# Reading a minibinder's interface with ATP synthase subunit delta, variant by variant

The target, ATP synthase subunit delta from Bacillales, was represented by this sequence: MSSGVAKRYARALFEVAKERGLIEQIESELKDIVAAVESNQELGKILTHNQISIESKEQLLKDLFGAHVAAETLNFLSVLIDNGREHELGEIATAYVAMANEARGVADAVVTTAKPLGEEEVNELAAQFGKKVNKTLRVQTVVDPAILGGVVVRIGDRLYDGSIKRKLEQFAHQ

The starting design was a minibinder of 70 residues: MTRRERIYAMQREFRRLLPRLRSERLRATFEEVLRSQERRVAAAPDEGLLEEEIIMEVVLAILRNQIAAQ

Structure prediction before any mutation:
Amino acid sequence: MSSGVAKRYARALFEVAKERGLIEQIESELKDIVAAVESNQELGKILTHNQISIESKEQLLKDLFGAHVAAETLNFLSVLIDNGREHELGEIATAYVAMANEARGVADAVVTTAKPLGEEEVNELAAQFGKKVNKTLRVQTVVDPAILGGVVVRIGDRLYDGSIKRKLEQFAHQ
Amino acid sequence: MTRRERIYAMQREFRRLLPRLRSERLRATFEEVLRSQERRVAAAPDEGLLEEEIIMEVVLAILRNQIAAQ
């Protein structure tokens, strides 16, 4: 769940991206930057390091990403560092992606089952739940035997839990 | 070793590792990181180098991770 601060930063960037026709480009760039920070823990450490000046942090980001991202993206990273919000980058990217999906009429969905689904089953679930939420679903699948059976579908903040595990838990609490 | 000498040793190691990146684009990116850092270190007094030592340790680790991931 994104914080209110993260959503405000994401909204500000999204509005700039929308005005300039860069929504998809900036989405891809944010995902790449988040992936780089998450796969290189030392980069995250330097961004929060109290002995590294703001200027040096910004220069490092420019050296690493400057040739590969829009000026708007690089400036946004500088604003985060200037305001001490660099630790919220992951949540900001998540909120931005949600805003980009809304603009496209697309929603990300996570489908959890006890056993792997075939491609046709995934497509049927995507169509069924897409109608339910009036959006085209981009589906990722997860296998979790602990749900015992059935299907759990998460679309944004909405959860449709049709698992056997939940039904048994509901009996236990009645 | 002095801090400056440790930084120079890391710069030499970084430069030796650069050709192991298969992607020409990544090599150019990391070469620019190195050149930018070399300029800053050459211009800085010895007492201003703690920050640069920390940065160089981090970027060398990132370079090693990129090589291992390919």

The binder met the target through its second and third helices. Along helix 2, binder R25, T29, V33, S36 and R40 faced a patch formed by target D63, L64 and H68. Along helix 3, binder E51 reached target I52, S53 and S56, while binder I54, I55, V58 and I62 covered a stretch that included target N40, E42, L43, I46 and I52.

All structures and binding outcomes described here were computed, and none was tested experimentally. Each variant was made from the best design up to that point, called the working design, and compared with it.

## E32R

Binder E32, on helix 2, held its negative charge close to that of target D63. Per the model, E32R probably enhanced recognition of the target, and the variant became the working design. The arginine formed a hydrogen bond to the backbone of D63, although binder R40 lost its salt bridge to that residue. Relief of the charge repulsion was a likely reason for the gain.

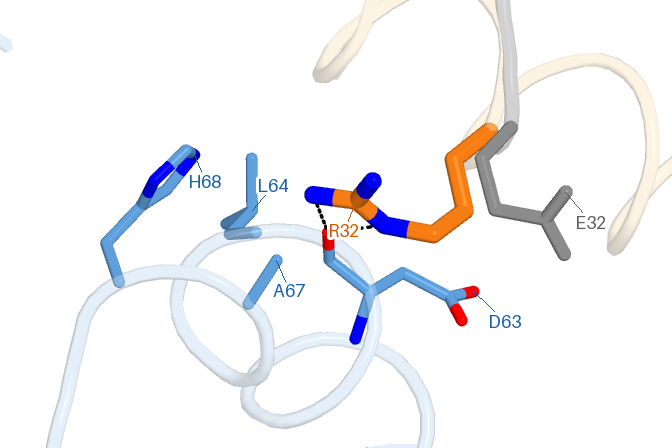
E32R, with the old side chain in gray, the new one in orange, and target D63, L64, A67 and H68 in blue. Each close-up shows one of several predicted models, with close polar atoms joined by dashes; the text counts only contacts that most of the models share.

## E51K

Binder E51, on helix 3, rested against target I52 and hydrogen-bonded to target S53 and S56, including the S53 backbone. The predicted affinity with E51K trailed that of the working design by a wide margin. The variant could not be placed reliably on the target. Glutamate accepts hydrogen bonds from hydroxyls and backbone amides, a role that the longer, positive lysine probably could not fill.

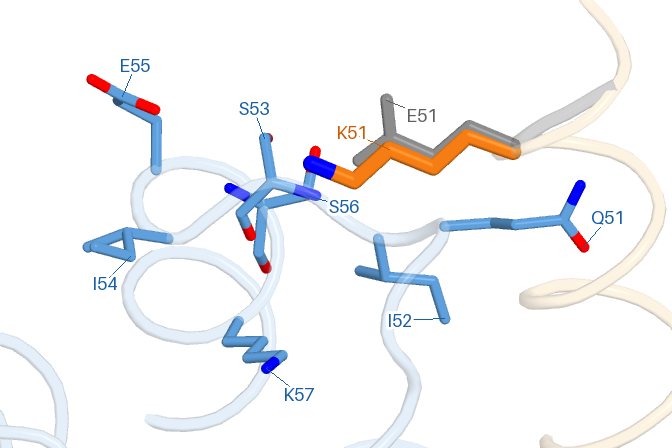
E51K laid onto the earlier design's pose, near target I52, S53, E55 and S56.

## S36Q/E51I

Binder S36, on helix 2, hydrogen-bonded to target D63, while binder E51 engaged target I52, S53 and S56. Edited by S36Q/E51I, the binder was expected to bind far less strongly, and no dependable complex emerged. Isoleucine's side chain cannot form hydrogen bonds, and glutamine may have been too long for the serine's place, but the two effects could not be separated.

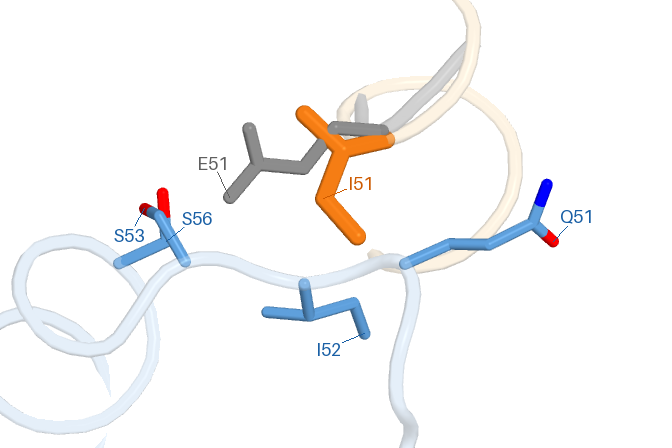
E51I superposed on the earlier design's pose, with target Q51, I52, S53 and S56.

## E51T

This change put a short, hydroxyl-bearing residue where binder E51 met target I52, S53 and S56. According to the model, E51T probably impaired recognition severely, leaving the binding geometry uncertain. Polarity alone was apparently not enough. Threonine lacks glutamate's reach and charge, and its branch next to the backbone also sits poorly in a helix.

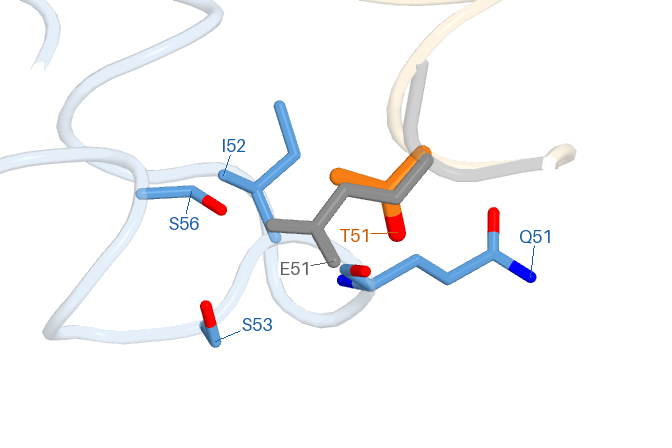
E51T overlaid on the earlier design's pose, beside target Q51, I52, S53 and S56.

## N65D

In the working design, binder N65, near the end of helix 3, hydrogen-bonded to target N40. The computed affinity with N65D fell below that of the working design. The aspartate made no lasting contact with the target. It lacks asparagine's donor group, and its negative charge may have been unwelcome near target E42.

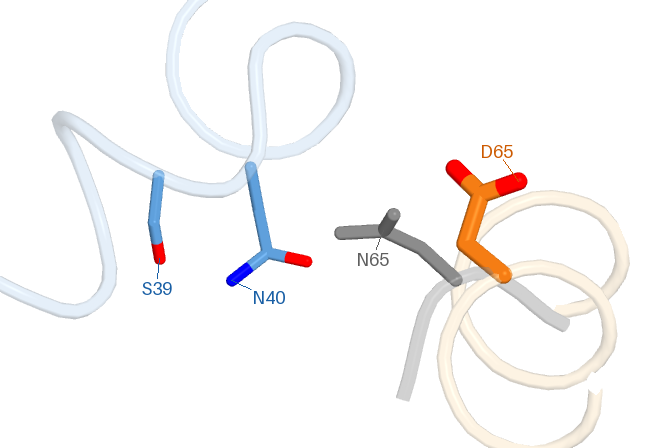
N65D next to target S39 and N40.

## V33L/N65R

Binder V33, on helix 2, lay against target D63 and L64, and binder N65 bonded to target N40. With V33L/N65R, the binder was predicted to bind much more weakly. No trustworthy arrangement of the two proteins was found. Both replacements were larger, so crowding was plausible at either position, but neither could be singled out.

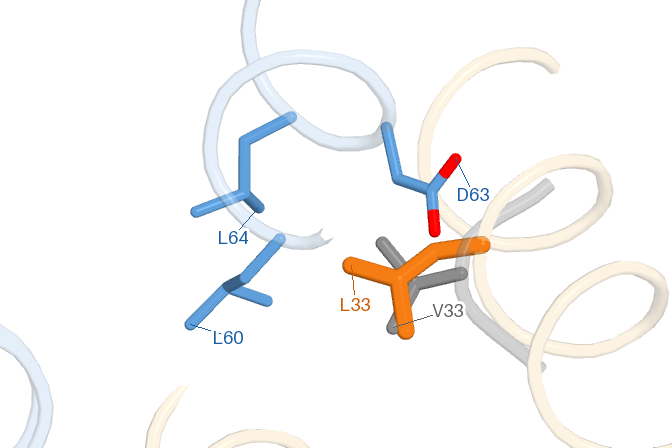
V33L with target L60, D63 and L64.

## T29F

Binder T29, on helix 2, touched target L64 and hydrogen-bonded to target H68. The model indicated that T29F probably damaged recognition greatly. It gave no reliable placement from which to read new contacts. A phenyl ring is much bulkier than threonine's side chain and may have kept the helix from settling against this patch.

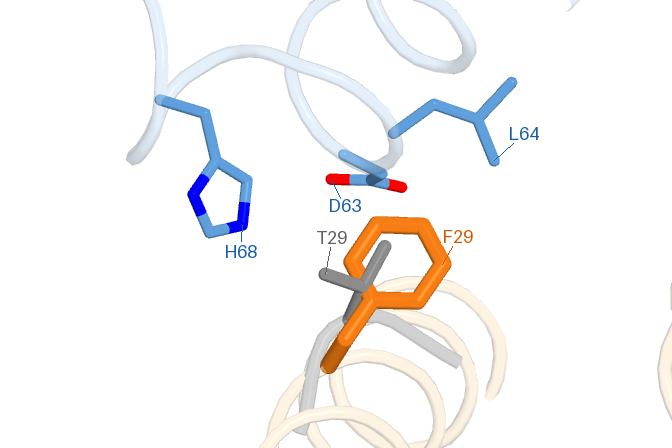
T29F alongside target D63, L64 and H68.

## L50F/I62M

On helix 3, binder L50 only grazed target Q51, while binder I62 sat against target N40 and L43. The modelled affinity conferred by L50F/I62M exceeded that of the working design, and both changes were carried forward.

F50 made fuller contact with Q51, and M62 kept the isoleucine's partners while also reaching target L64. The salt bridge between binder R40 and target D63 returned. Better packing was a reasonable explanation, though this variant could not show which change mattered.

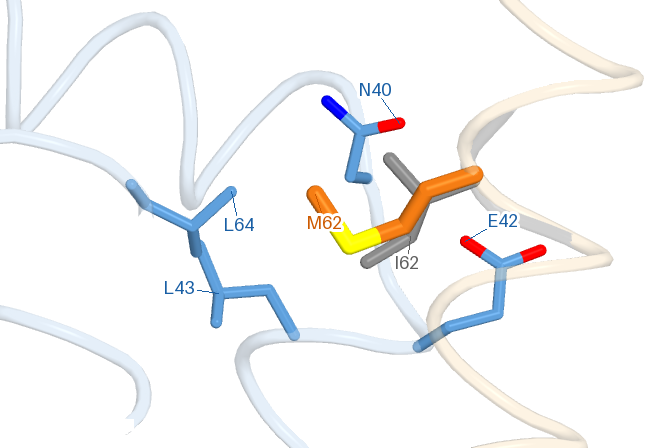
I62M among target N40, E42, L43 and L64.

## F50A

Binder F50 leaned on target Q51. Trimmed by F50A, the binder was expected to bind about as strongly, and the working design kept its phenylalanine. Alanine had no persistent contact with the target, which suggested that the ring's contact with Q51 was worth little. A visible contact need not be an important one.

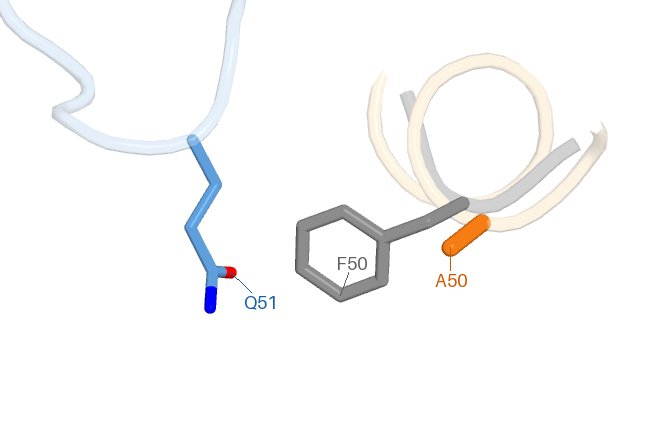
F50A opposite target Q51.

## E51S

Binder E51 still touched target I52 and hydrogen-bonded to target S53 and S56. Per the model, E51S probably impaired recognition. Serine stayed against I52 and bonded to the S53 backbone, but lost the bonds to the serine side chains. New contacts elsewhere, including a hydrogen bond from binder E52 to target S56, did not make up the difference. Serine was probably too short, although its lack of a branch may explain why it cost less than threonine had.

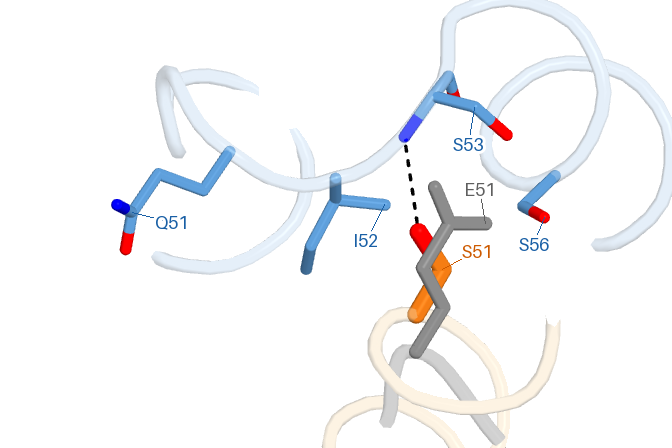
E51S with target Q51, I52, S53 and S56.

## E52Y

Binder E52, on helix 3, had no consistent partner on the target. The predicted affinity conferred by E52Y far exceeded that of the working design, and the change was kept.

The tyrosine itself only brushed target S56. Elsewhere, binder V33 gained contact with target L60, and binder R40 exchanged its salt bridge to target D63 for a hydrogen bond to S56. Binder T29 lost its bond to target H68, and binder A61 its contact with target E42. The helices may have settled differently, but the contacts did not explain so large a gain.

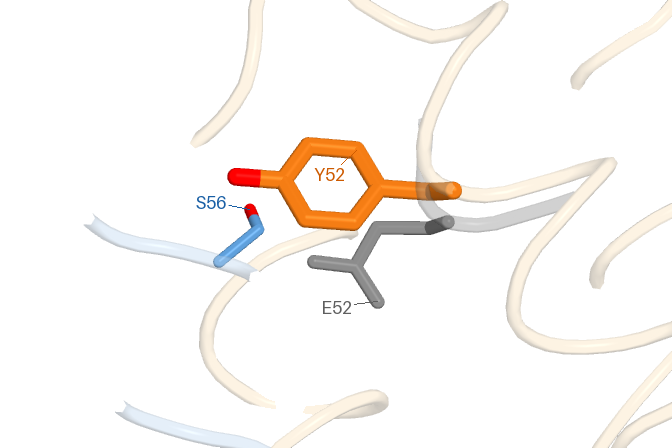
E52Y near target S56.

## R32I

Binder R32 hydrogen-bonded to the backbone of target D63. With R32I, the binder was predicted to bind roughly as well, so arginine stayed. Isoleucine rested against D63, while binder T29 regained its bond to target H68 and binder M62 its contact with target L43. Because an uncharged residue served equally, the earlier benefit of E32R probably came mostly from removing the glutamate.

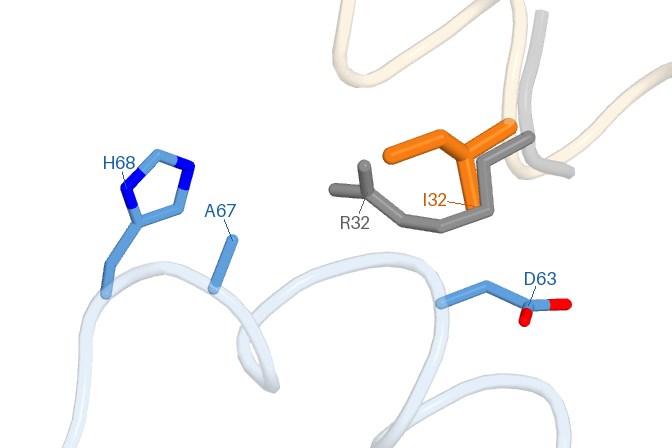
R32I beside target D63, A67 and H68.

## I55K

Binder I55, on helix 3, made a hydrophobic contact with target I52. In the model, I55K probably weakened recognition sharply. The lysine left I52, lay against target I46 and hydrogen-bonded to target S56. Meanwhile, binder R40 lost its own bond to S56, and binder V33 lost contact with target L60. Placing a charge among nonpolar side chains likely cost more than the new hydrogen bond returned.

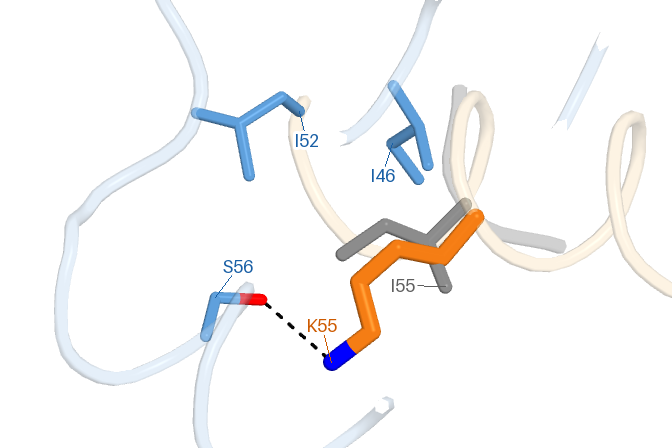
I55K with target I46, I52 and S56.

## V33K

Binder V33 was nestled against target L60, D63 and L64. The computed affinity with V33K lagged far behind that of the working design, and the complex could not be modelled with confidence. Although D63 offered an opposite charge, the two leucines probably made this a place for a compact, nonpolar side chain.

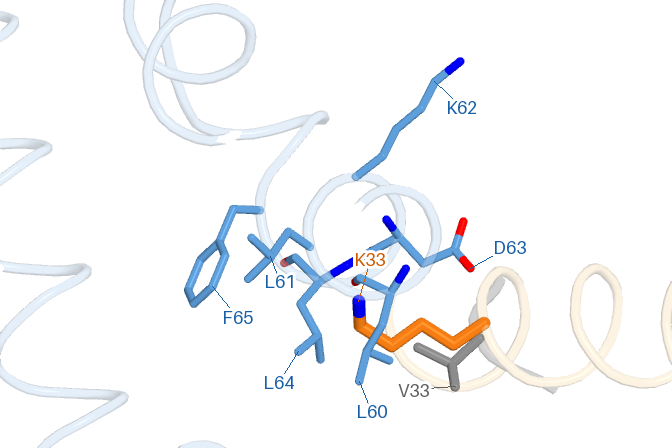
V33K laid onto the earlier design's pose, with target residues including L60, D63 and L64.

## V58G

Binder V58, in the middle of helix 3, contacted target E42 and I46. Edited by V58G, the binder was expected to bind more strongly, and this became the working design.

Glycine hardly reached either residue, but its neighbours gained contacts: binder V59 with target L60, binder A61 with target E42, and binder M62 with target L43. Glycine usually destabilizes a helix, yet here removing the side chain may have let the helix lie closer to the target.

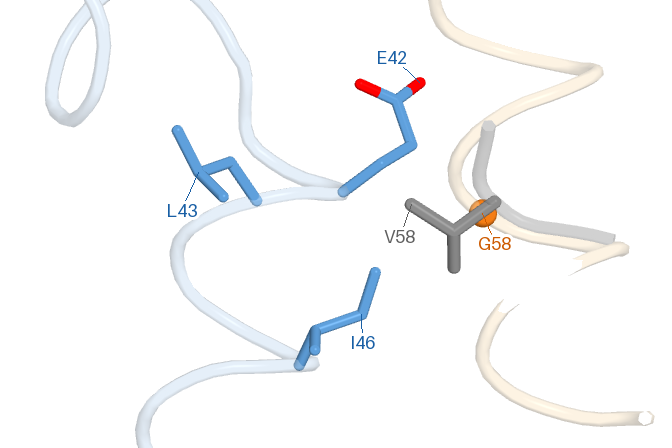
V58G facing target E42, L43 and I46.

## R40K

Binder R40, on helix 2, now lay along target E55 and Q59, with a salt bridge to E55 and a hydrogen bond to target S56. Per the model, R40K probably left recognition intact, and arginine was retained. Lysine preserved the salt bridge and the Q59 contact without bonding to S56. A long, positive side chain therefore seemed sufficient.

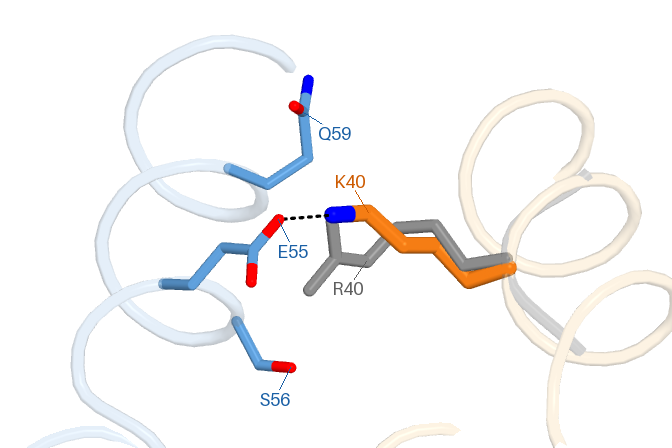
R40K near target E55, S56 and Q59.

## E51N

Binder E51 touched target I52 and bonded to target S56 and to both the backbone and side chain of target S53. The modelled affinity with E51N trailed that of the working design. Asparagine kept these contacts except for the bond to the S53 side chain. Binder R40 also lost its bond to S56, while binder F50 gained contact with target H49. The shorter, neutral amide appeared to be only a partial substitute for the carboxylate.

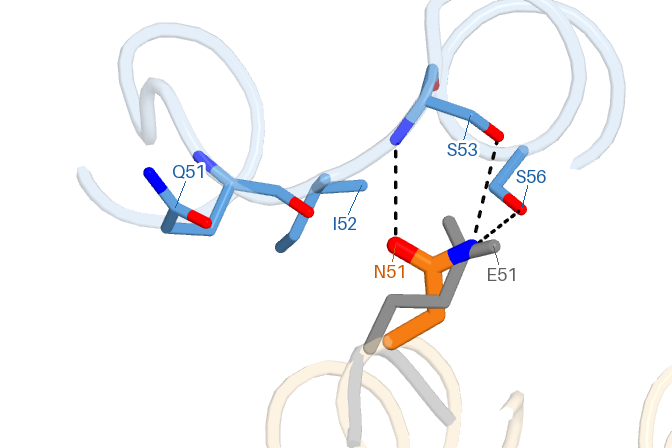
E51N alongside target Q51, I52, S53 and S56.

## M62I

Binder M62 contacted target N40, E42, L43 and L64. With M62I restoring the starting residue, the binder was predicted to bind about as strongly, and methionine stayed. Isoleucine lost only the L64 contact, which was apparently dispensable by this stage. Neither half of L50F/I62M had thus looked essential alone, although they were probed in different working designs.

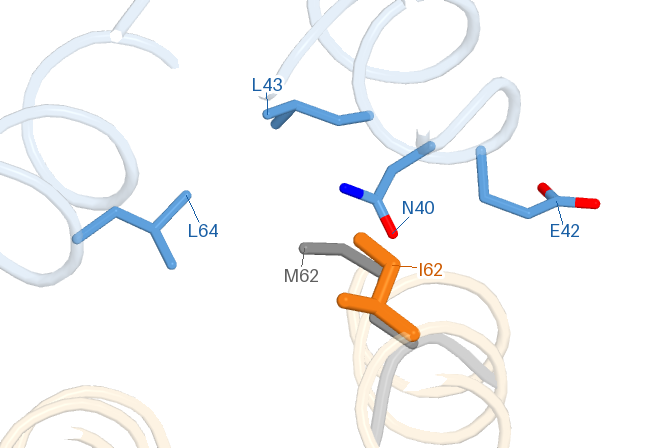
M62I among target N40, E42, L43 and L64.

## The design carrying E32R/L50F/E52Y/V58G/I62M

The best design overall combined these five changes: MTRRERIYAMQREFRRLLPRLRSERLRATFERVLRSQERRVAAAPDEGLFEYEIIMEGVLAMLRNQIAAQ

It was predicted to bind far better than the starting design, and its interface was modelled with confidence.

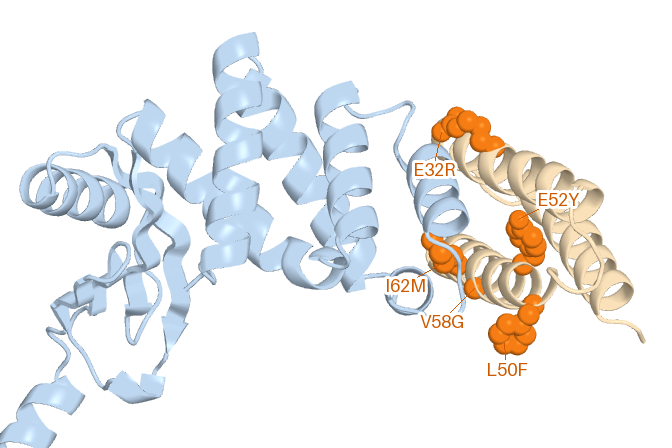
The whole final complex, with the target in pale blue, the binder in pale orange and the side chains that differ from the start as orange spheres.

## What this target wants from a binder

On binder helix 3, the predictions favored glutamate at position 51, hydrogen-bonded to target S53 and S56, over every replacement tried. They also favored a nonpolar residue at 55 against target I52, and glycine over valine at 58. Position 62 accepted methionine or isoleucine against target L43, and position 50 did not need its ring. Tyrosine was strongly preferred to glutamate at 52, for unclear reasons, and asparagine was preferred to aspartate at 65, near target N40 and E42.

On binder helix 2, the predictions favored keeping the compact T29 and V33 against target L64, with V33 also reaching target L60. Arginine or isoleucine suited position 32, and either arginine or lysine at 40 paired with target E55. Binder S36 kept its hydrogen bond to target D63, but was never changed alone.

The features to avoid, by these predictions, were a negative charge at binder position 32 beside target D63, a bulky ring at 29, lysine at the hydrophobic positions 33 and 55, and the loss of the glutamate at 51.